Substitutions in a nanobody directed at a Rieske domain-containing protein

The starting design is a 124-residue nanobody, modelled with its CDR loops against strands and a helix of its target, a Rieske domain-containing protein from Hyphomicrobiales. All structures and outcomes are computed, and none has been confirmed by experiment. Residues are numbered sequentially along each chain, without an antibody numbering scheme.

Target sequence: MTMIDRPWIGIGRIEDIPQLGARRIEAGYMTIGLFRTAGDEVFAIEDKCPHKGGPLSQGIVHDGCVTCPLHNMVISLTTGETQGPDEGTVRTFRTRIQDGEIQLSGEDLAAAANAVRAA

Starting design: EVQLVESGGGLVQPGGSLRLSCAASGFWVSFLNVGWFRQAPGQEREFVALIEGPRDRTDYSDSAKGRFTISRDNAKNTVYLQMNSLKPEDTGVYFCAAVYYRTGVREPEEFSYWGQGTQVTVSS

Structure prediction before any mutation:
């Protein structure tokens, strides 16, 4: 029975992520990057660049995007889509901040878990 | 929906060791509170050990401290309970239980998902 479950999962505090920086969360065979913008928005995307799997969490956060450190591919933090001529998408996770706590959508986490198993 | 399957129970002599496994499906164990509880015949379920969510905070009952270790393998989506220096008093059915992560969860009533249990028997 899931009716008493919480659909939003607390994963840390916004203070733990430097502005224009990132933190990683290991979720089994998937790593999630948490990115904090200059405006203190936090975005969660899979920490794997579409081009050769580089760690986006080590990239440069700018203008609602992150630039991959390996080949300078630019990824939108809101959509997970590559910017410019390259193609690819990165899985995103809805986030919210409640009283300084970063929360991820439990629905999105469950969907990601099911997608990996089905592949 | 989260499903939990325990394994690793058995018969062991006093002083021996067992490693229990709790394989989870339907959700990432790194975002759950996962606990071990045990129940001896004629007794209520009692808390043994807990591992909390993404920060890996652990907690143990007084009887488990120093002898049991809870751990998590996120790649295998599995939680373990290493039980060392086993005593006859440790005999019982061991249950894995889980709930979506939040702090301060320790009572059995706070857990939403339960495995079917694995028997641990410690006797000469």
């Amino acid at each position: 029975m899931t009716m008493i479950d919480r659909p939003w999962i607390g994963i840390g505090r916004i203070e733990d992520i430097p502005q224009l920086g990132a933190r990683r969360i290991e979720a089994g065979y998937m790593t999630i990057g948490l990115f904090r913008t200059a405006g203190d928005e936090v975005f969660a995307i899979e920490d794997k660049c579409p081009h050769k799997g580089g760690p986006l969490s080590q990239g440069i956060v700018h203008d609602g995007c992150v630039t991959c450190p390996l080949h300078n591919m630019v990824i939108s933090l809101t959509t997970g889509e590559t910017q410019g001529p390259d193609e690819g998408t990165v899985r995103t996770f809805r986030t919210r901040i409640q009283d300084g706590e970063i929360q991820l959508s439990g629905e999105d986490l469950a969907a990601a878990a099911n997608a990996v198993r089905a592949a | 929906e989260v499903q939990l399957v325990e394994s690793g129970g058995g018969l062991v002599q006093p002083g021996g060791s067992l490693r229990l496994s709790c394989a989870a499906s339907g959700f990432w164990v790194s975002f759950l509170n996962v606990g071990w509880f045990r129940q001896a015949p004629g007794q209520e379920r009692e808390f043994v050990a807990l591992i909390e969510g993404p920060r890996d905070r652990t907690d143990y009952s007084d009887s488990a401290k120093g002898r049991f270790t809870i751990s998590r393998d996120n790649a295998k989506n599995t939680v373990y309970l290493q039980m060392n220096s086993l005593k006859p008093e440790d005999t019982g059915v061991y249950f894995c239980a889980a709930v979506y992560y939040r702090t301060g969860v320790r009572e059995p009533e706070e857990f939403s998902y339960w495995g079917q249990g694995t028997q641990v028997t410690v006797s000469s």

In CDR1, Phe27 lies against target Ile9 and the helix residues Gly106, Leu109 and Ala110. Binder Trp28 spans that helix and target Ala27, Tyr29 and Met30, while binder Phe31 covers target Ile9, Ile11, Ile25, Ala27, Ile32 and Leu109. In CDR2, Pro54 meets target Ile11, and Arg55 forms a salt bridge with target Asp16. In CDR3, Tyr100 and Tyr101 rest on target Ile9 and Gly10, respectively. Each variant is made from, and compared with, the best design so far, called the baseline.

1. The Ser112 to Val variant has a predicted affinity similar to that of the baseline. Neither side chain at this CDR3 position makes a lasting contact with the target, which probably explains the indifference. The starting design remains the baseline.

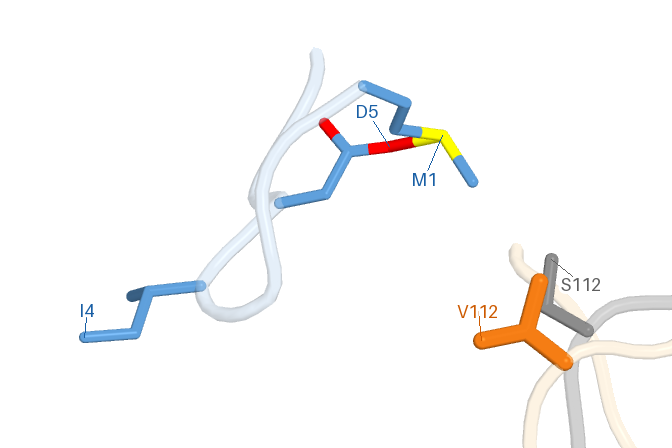
Binder Ser112 to Val, with the old side chain in gray, the new one in orange, and target Met1, Ile4 and Asp5 in blue. In every panel, a dashed line is a polar contact in that particular model; the text counts only contacts that most of the models share.

2. Pro54 to Val yields a binder predicted to be tighter than the baseline. Both residues sit against target Ile11, so the contacts alone do not explain the gain. Branched valine may fit that hydrophobic side chain better, or removing proline may relax the CDR2 backbone. Val54 is carried forward.

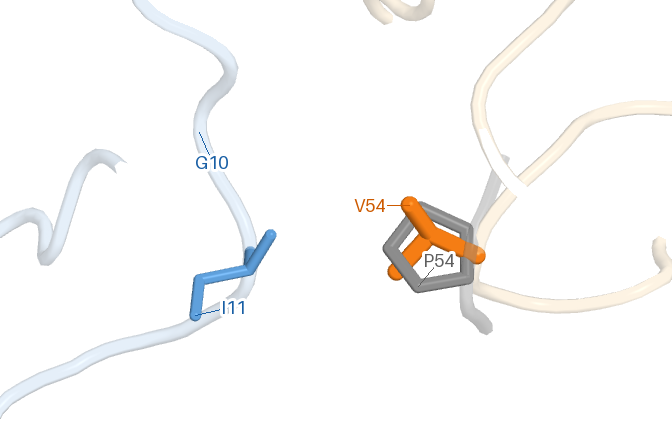
Binder Pro54 to Val, shown with target Gly10 and Ile11.

3. Following Trp28 to Ile, predicted affinity falls far below that of the baseline. Tryptophan contacts target Ala27, Tyr29, Met30, Leu109, Ala112 and Ala113 and hydrogen-bonds to the Leu109 backbone, whereas the variant cannot be placed reliably on the target. Isoleucine has no side-chain hydrogen-bond donor and is probably too small to span this surface. Trp28 stays.

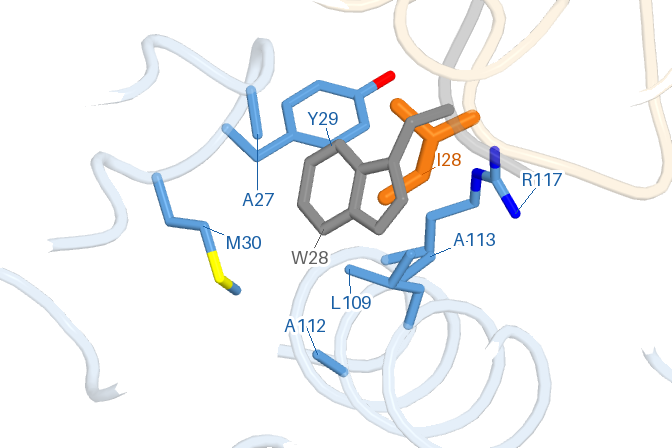
Binder Trp28 to Ile, among target residues including Tyr29, Met30, Leu109 and Ala113.

4. Compared with the baseline, the combination of Asn33 to Ser, Arg55 to Glu and Ser112 to Asp gives stronger predicted binding. Binder positions 33 and 112 make no persistent contact before or after. Arg55, without its initial salt bridge in this baseline, only grazes target Gly12, and Glu55 has no steady partner. Elsewhere, binder Val54 gains contact with target Ile25, suggesting that CDR2 settles more closely. No single substitution can be credited, and all three are carried forward.

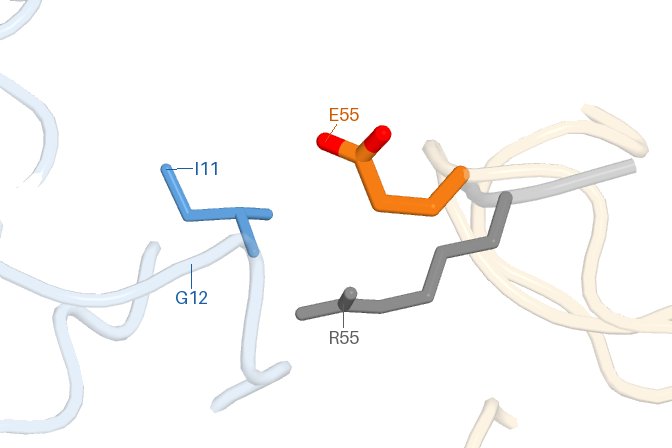
Binder Arg55 to Glu, shown with target Ile11 and Gly12.

5. Judged against the baseline, the Phe31 to Leu variant's predicted hold on the target is far looser. Phenylalanine lies on target Ile9, Ile11, Ile25, Ala27 and Leu109, and with leucine no dependable binding arrangement emerges. Hydrophobicity alone appears insufficient for a patch that may need a broad, flat ring. Phe31 is retained.

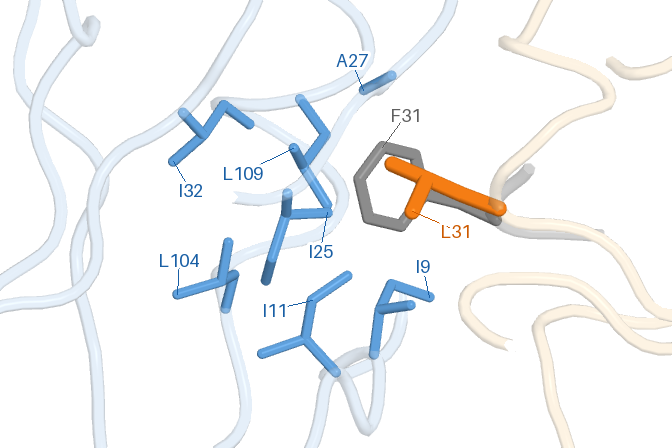
Binder Phe31 to Leu, among target residues including Ile9, Ile11, Ile25 and Leu109.

6. When Tyr100 to Asp is introduced into the baseline, predicted binding is greatly weakened. In this baseline, tyrosine hydrogen-bonds to target Arg6 and rests against Arg6 and Pro7, while the variant's placement is uncertain. Aspartate could in principle pair with arginine, but it probably cannot replace the ring's reach and surface. The baseline is unchanged.

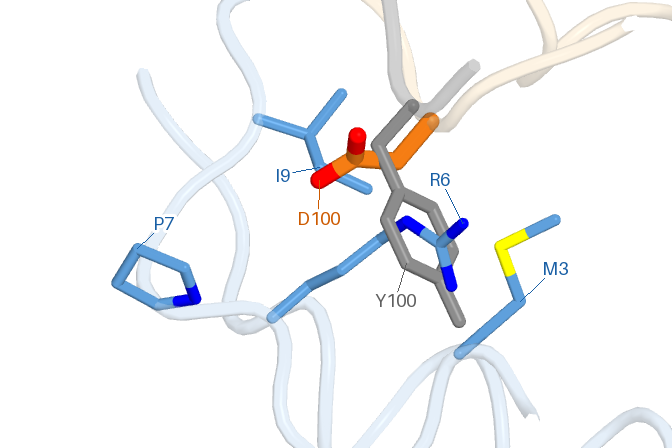
Binder Tyr100 to Asp, shown with target Met3, Arg6, Pro7 and Ile9.

7. The Phe27 to Leu variant has a far lower predicted affinity than the baseline. Phenylalanine bridges target Ile9 on a strand and Leu109 and Ala110 on the helix. The variant has no well-defined position on the target, perhaps because the smaller leucine cannot fill the space between those elements. Phe27 is kept.

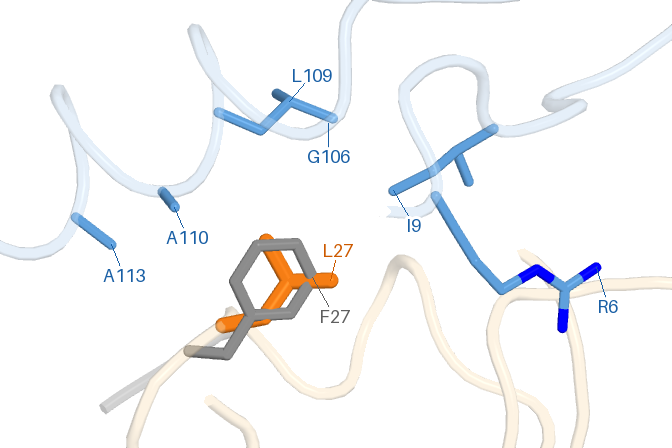
Binder Phe27 to Leu, among target residues including Ile9, Gly106, Leu109 and Ala110.

8. Tyr100 to Phe yields a binder predicted to be looser than the baseline. The hydrogen bond to target Arg6 and the packing against Arg6 and Pro7 give way to a glancing contact with Ile9, and binder Tyr101 loses its own contact with target Ile9. Since only the hydroxyl is removed, that group probably holds the ring in place. Tyr100 stays.

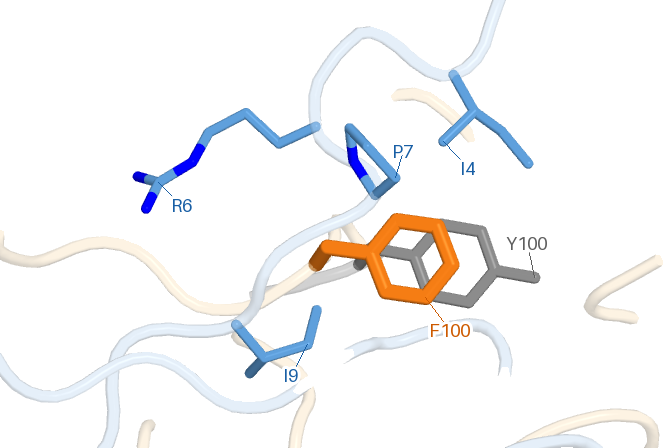
Binder Tyr100 to Phe, shown with target Ile4, Arg6, Pro7 and Ile9.

9. Following Phe27 to Ser, predicted affinity decreases sharply relative to the baseline. The ring that lies against target Ile9, Leu109 and Ala110 is gone, and the complex can no longer be modelled with confidence. Small, polar serine seems poorly suited to this nonpolar surface, and the substitution is dropped.

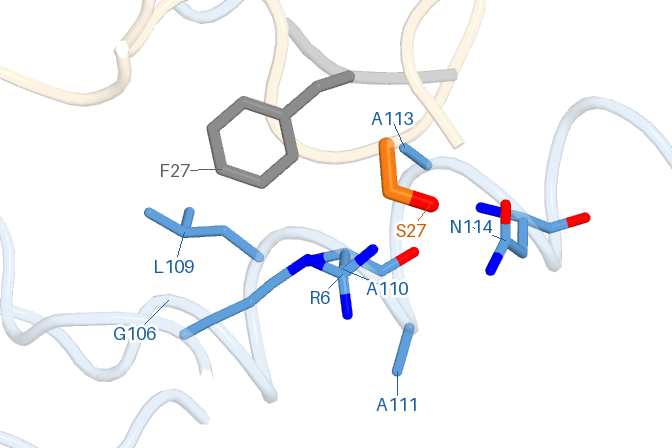
Binder Phe27 to Ser, superimposed on the baseline's pose, with target residues including Gly106, Leu109 and Ala110.

10. Compared with the baseline, Glu55 to Ile gives far weaker predicted binding. Neither residue engages the target steadily. Binder Val54 loses its contact with target Ile25, although binder Trp28 gains one with target Val116. An indirect shift of CDR2 is plausible, but the contacts hardly account for so large a loss. Glu55 is retained.

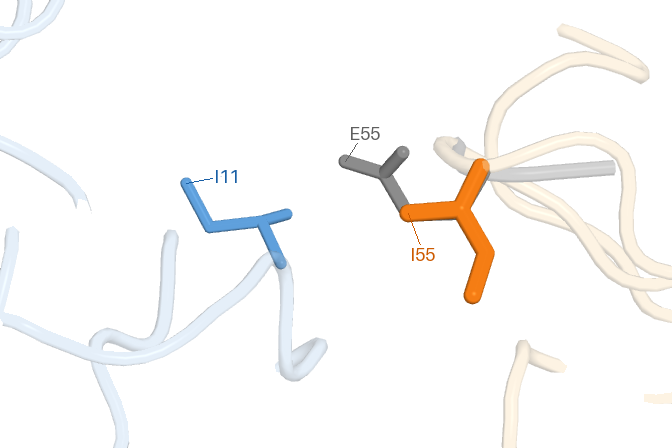
Binder Glu55 to Ile, shown with target Ile11.

11. Judged against the baseline, the Ser30 to Thr variant's predicted hold on the target is firmer. Serine, in CDR1, only brushes target Glu26 and Ala27, whereas threonine sits against Ala27. Its extra methyl group, added without loss of the hydroxyl, probably improves the fit, even though binder Trp28 loses contact with target Ala112. Thr30 joins the baseline.

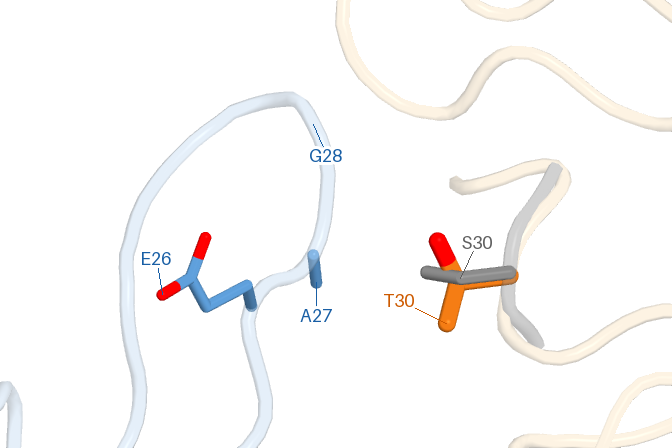
Binder Ser30 to Thr, shown with target Glu26, Ala27 and Gly28.

12. When Tyr100 to Asp is introduced into this newer baseline, predicted binding is greatly weakened. Tyrosine's hydrogen bond and packing with target Arg6 are replaced by a salt bridge to it. Aspartate also keeps contact with target Pro7 and reaches Ile9, and binder Trp28 regains target Ala112. The charge pair apparently cannot compensate for the lost ring, perhaps because stripping water from a carboxylate is costly. Tyr100 is kept.

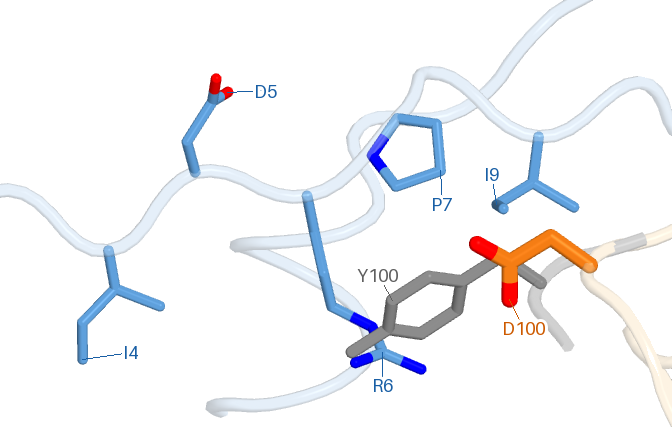
Binder Tyr100 to Asp, shown with target Ile4, Asp5, Arg6, Pro7 and Ile9.

13. The variant combining Gly26 to Phe, Phe31 to Val and Tyr100 to Arg has a far lower predicted affinity than the baseline. Beforehand, binder Gly26 skims target Tyr29, Asn114 and Arg117, binder Phe31 covers the isoleucine-rich patch, and binder Tyr100 engages target Arg6 and Pro7. Afterwards, no trustworthy placement is found. Crowding at 26, lost surface at 31 and repulsion from target Arg6 could each contribute, but their effects cannot be separated. None of the three is kept.

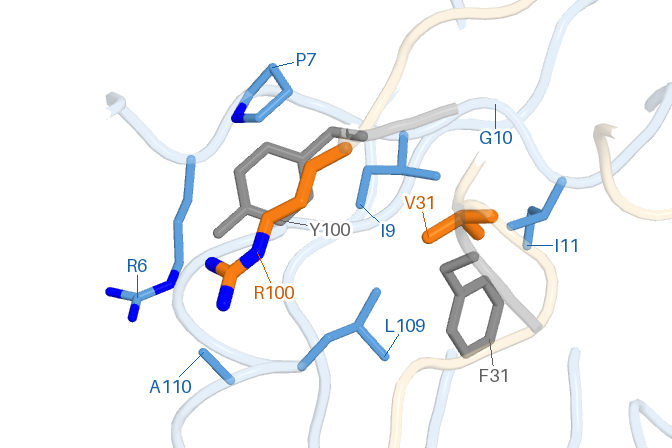
Binder Phe31 to Val and Tyr100 to Arg, superimposed on the baseline's pose, with target residues including Arg6, Pro7, Ile9 and Ile11.

14. Asp56 to Gly yields a binder predicted to be tighter than the baseline. This CDR2 position has no stable target contact in either form, and the differences appear in CDR1. Binder Gly26 gains a backbone hydrogen bond to target Asn114, and binder Phe27 and Trp28 reach target Gly106 and Gly28, respectively, while binder Thr30 loses its packing against target Ala27. Added flexibility or the removal of a charge may let the nanobody reseat itself. Gly56 is carried forward.

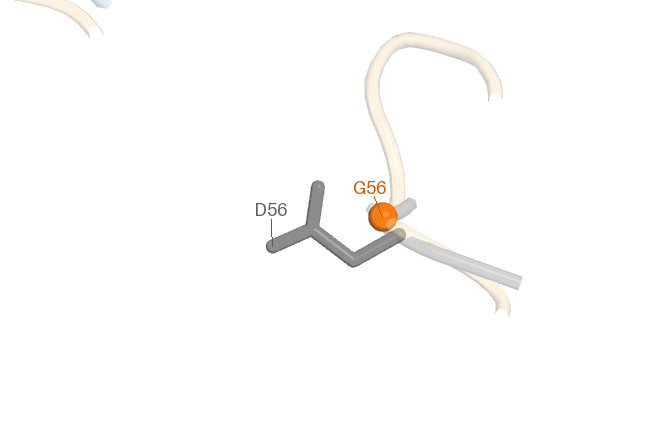
Binder Asp56 to Gly, with no target residue near enough to be drawn.

15. Following Phe31 to Ile, predicted affinity drops steeply from that of the baseline. Phenylalanine contacts target Ile9, Ile11, Ile25, Ala27 and Leu109, whereas the variant has no reliable binding geometry. As with leucine, a smaller aliphatic side chain seems unable to stand in for the ring. Phe31 stays.

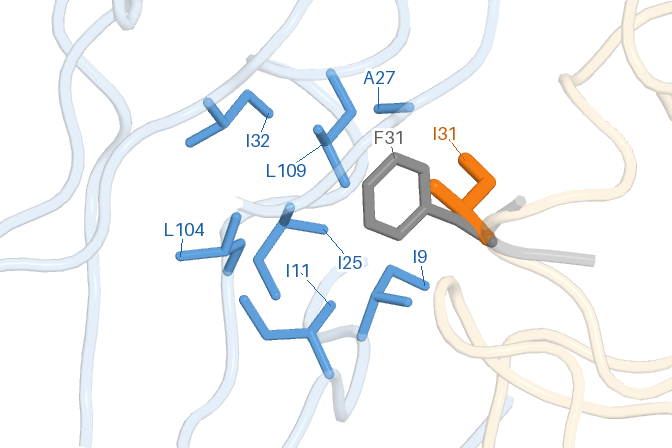
Binder Phe31 to Ile, among target residues including Ile9, Ile11, Ile25 and Leu109.

The best design overall is variant 14, which carries Ser30 to Thr, Asn33 to Ser, Pro54 to Val, Arg55 to Glu, Asp56 to Gly and Ser112 to Asp. It is predicted to bind far better than the starting design, and its interface is modelled with confidence.

Final design: EVQLVESGGGLVQPGGSLRLSCAASGFWVTFLSVGWFRQAPGQEREFVALIEGVEGRTDYSDSAKGRFTISRDNAKNTVYLQMNSLKPEDTGVYFCAAVYYRTGVREPEEFDYWGQGTQVTVSS

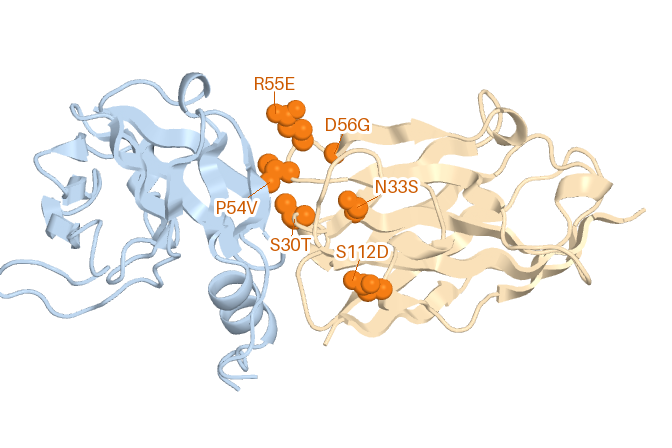
The whole final complex, with the target in pale blue, the binder in pale orange, and side chains that differ from the start as orange spheres.

The predictions favor a binder that covers the target's hydrophobic strands and adjoining helix with the CDR1 aromatics Phe27, Trp28 and Phe31. At binder position 100 they favor tyrosine, offering both ring and hydroxyl to target Arg6. Around this core, they prefer valine at 54, against target Ile11 and Ile25, and threonine at 30, which in the final design hydrogen-bonds to the backbone of target Glu26. Binder Tyr101, lying on target Ile9 and Gly10, and framework Asn74, hydrogen-bonded to the target backbone at Glu26 and Gly28, also take part but are untested. Just outside the interface, the predictions favor glutamate over isoleucine at binder position 55 and glycine over aspartate at 56, probably through loop shape. They argue against replacing the CDR1 rings with smaller side chains, even hydrophobic ones, and against giving up Tyr100, even for a salt bridge.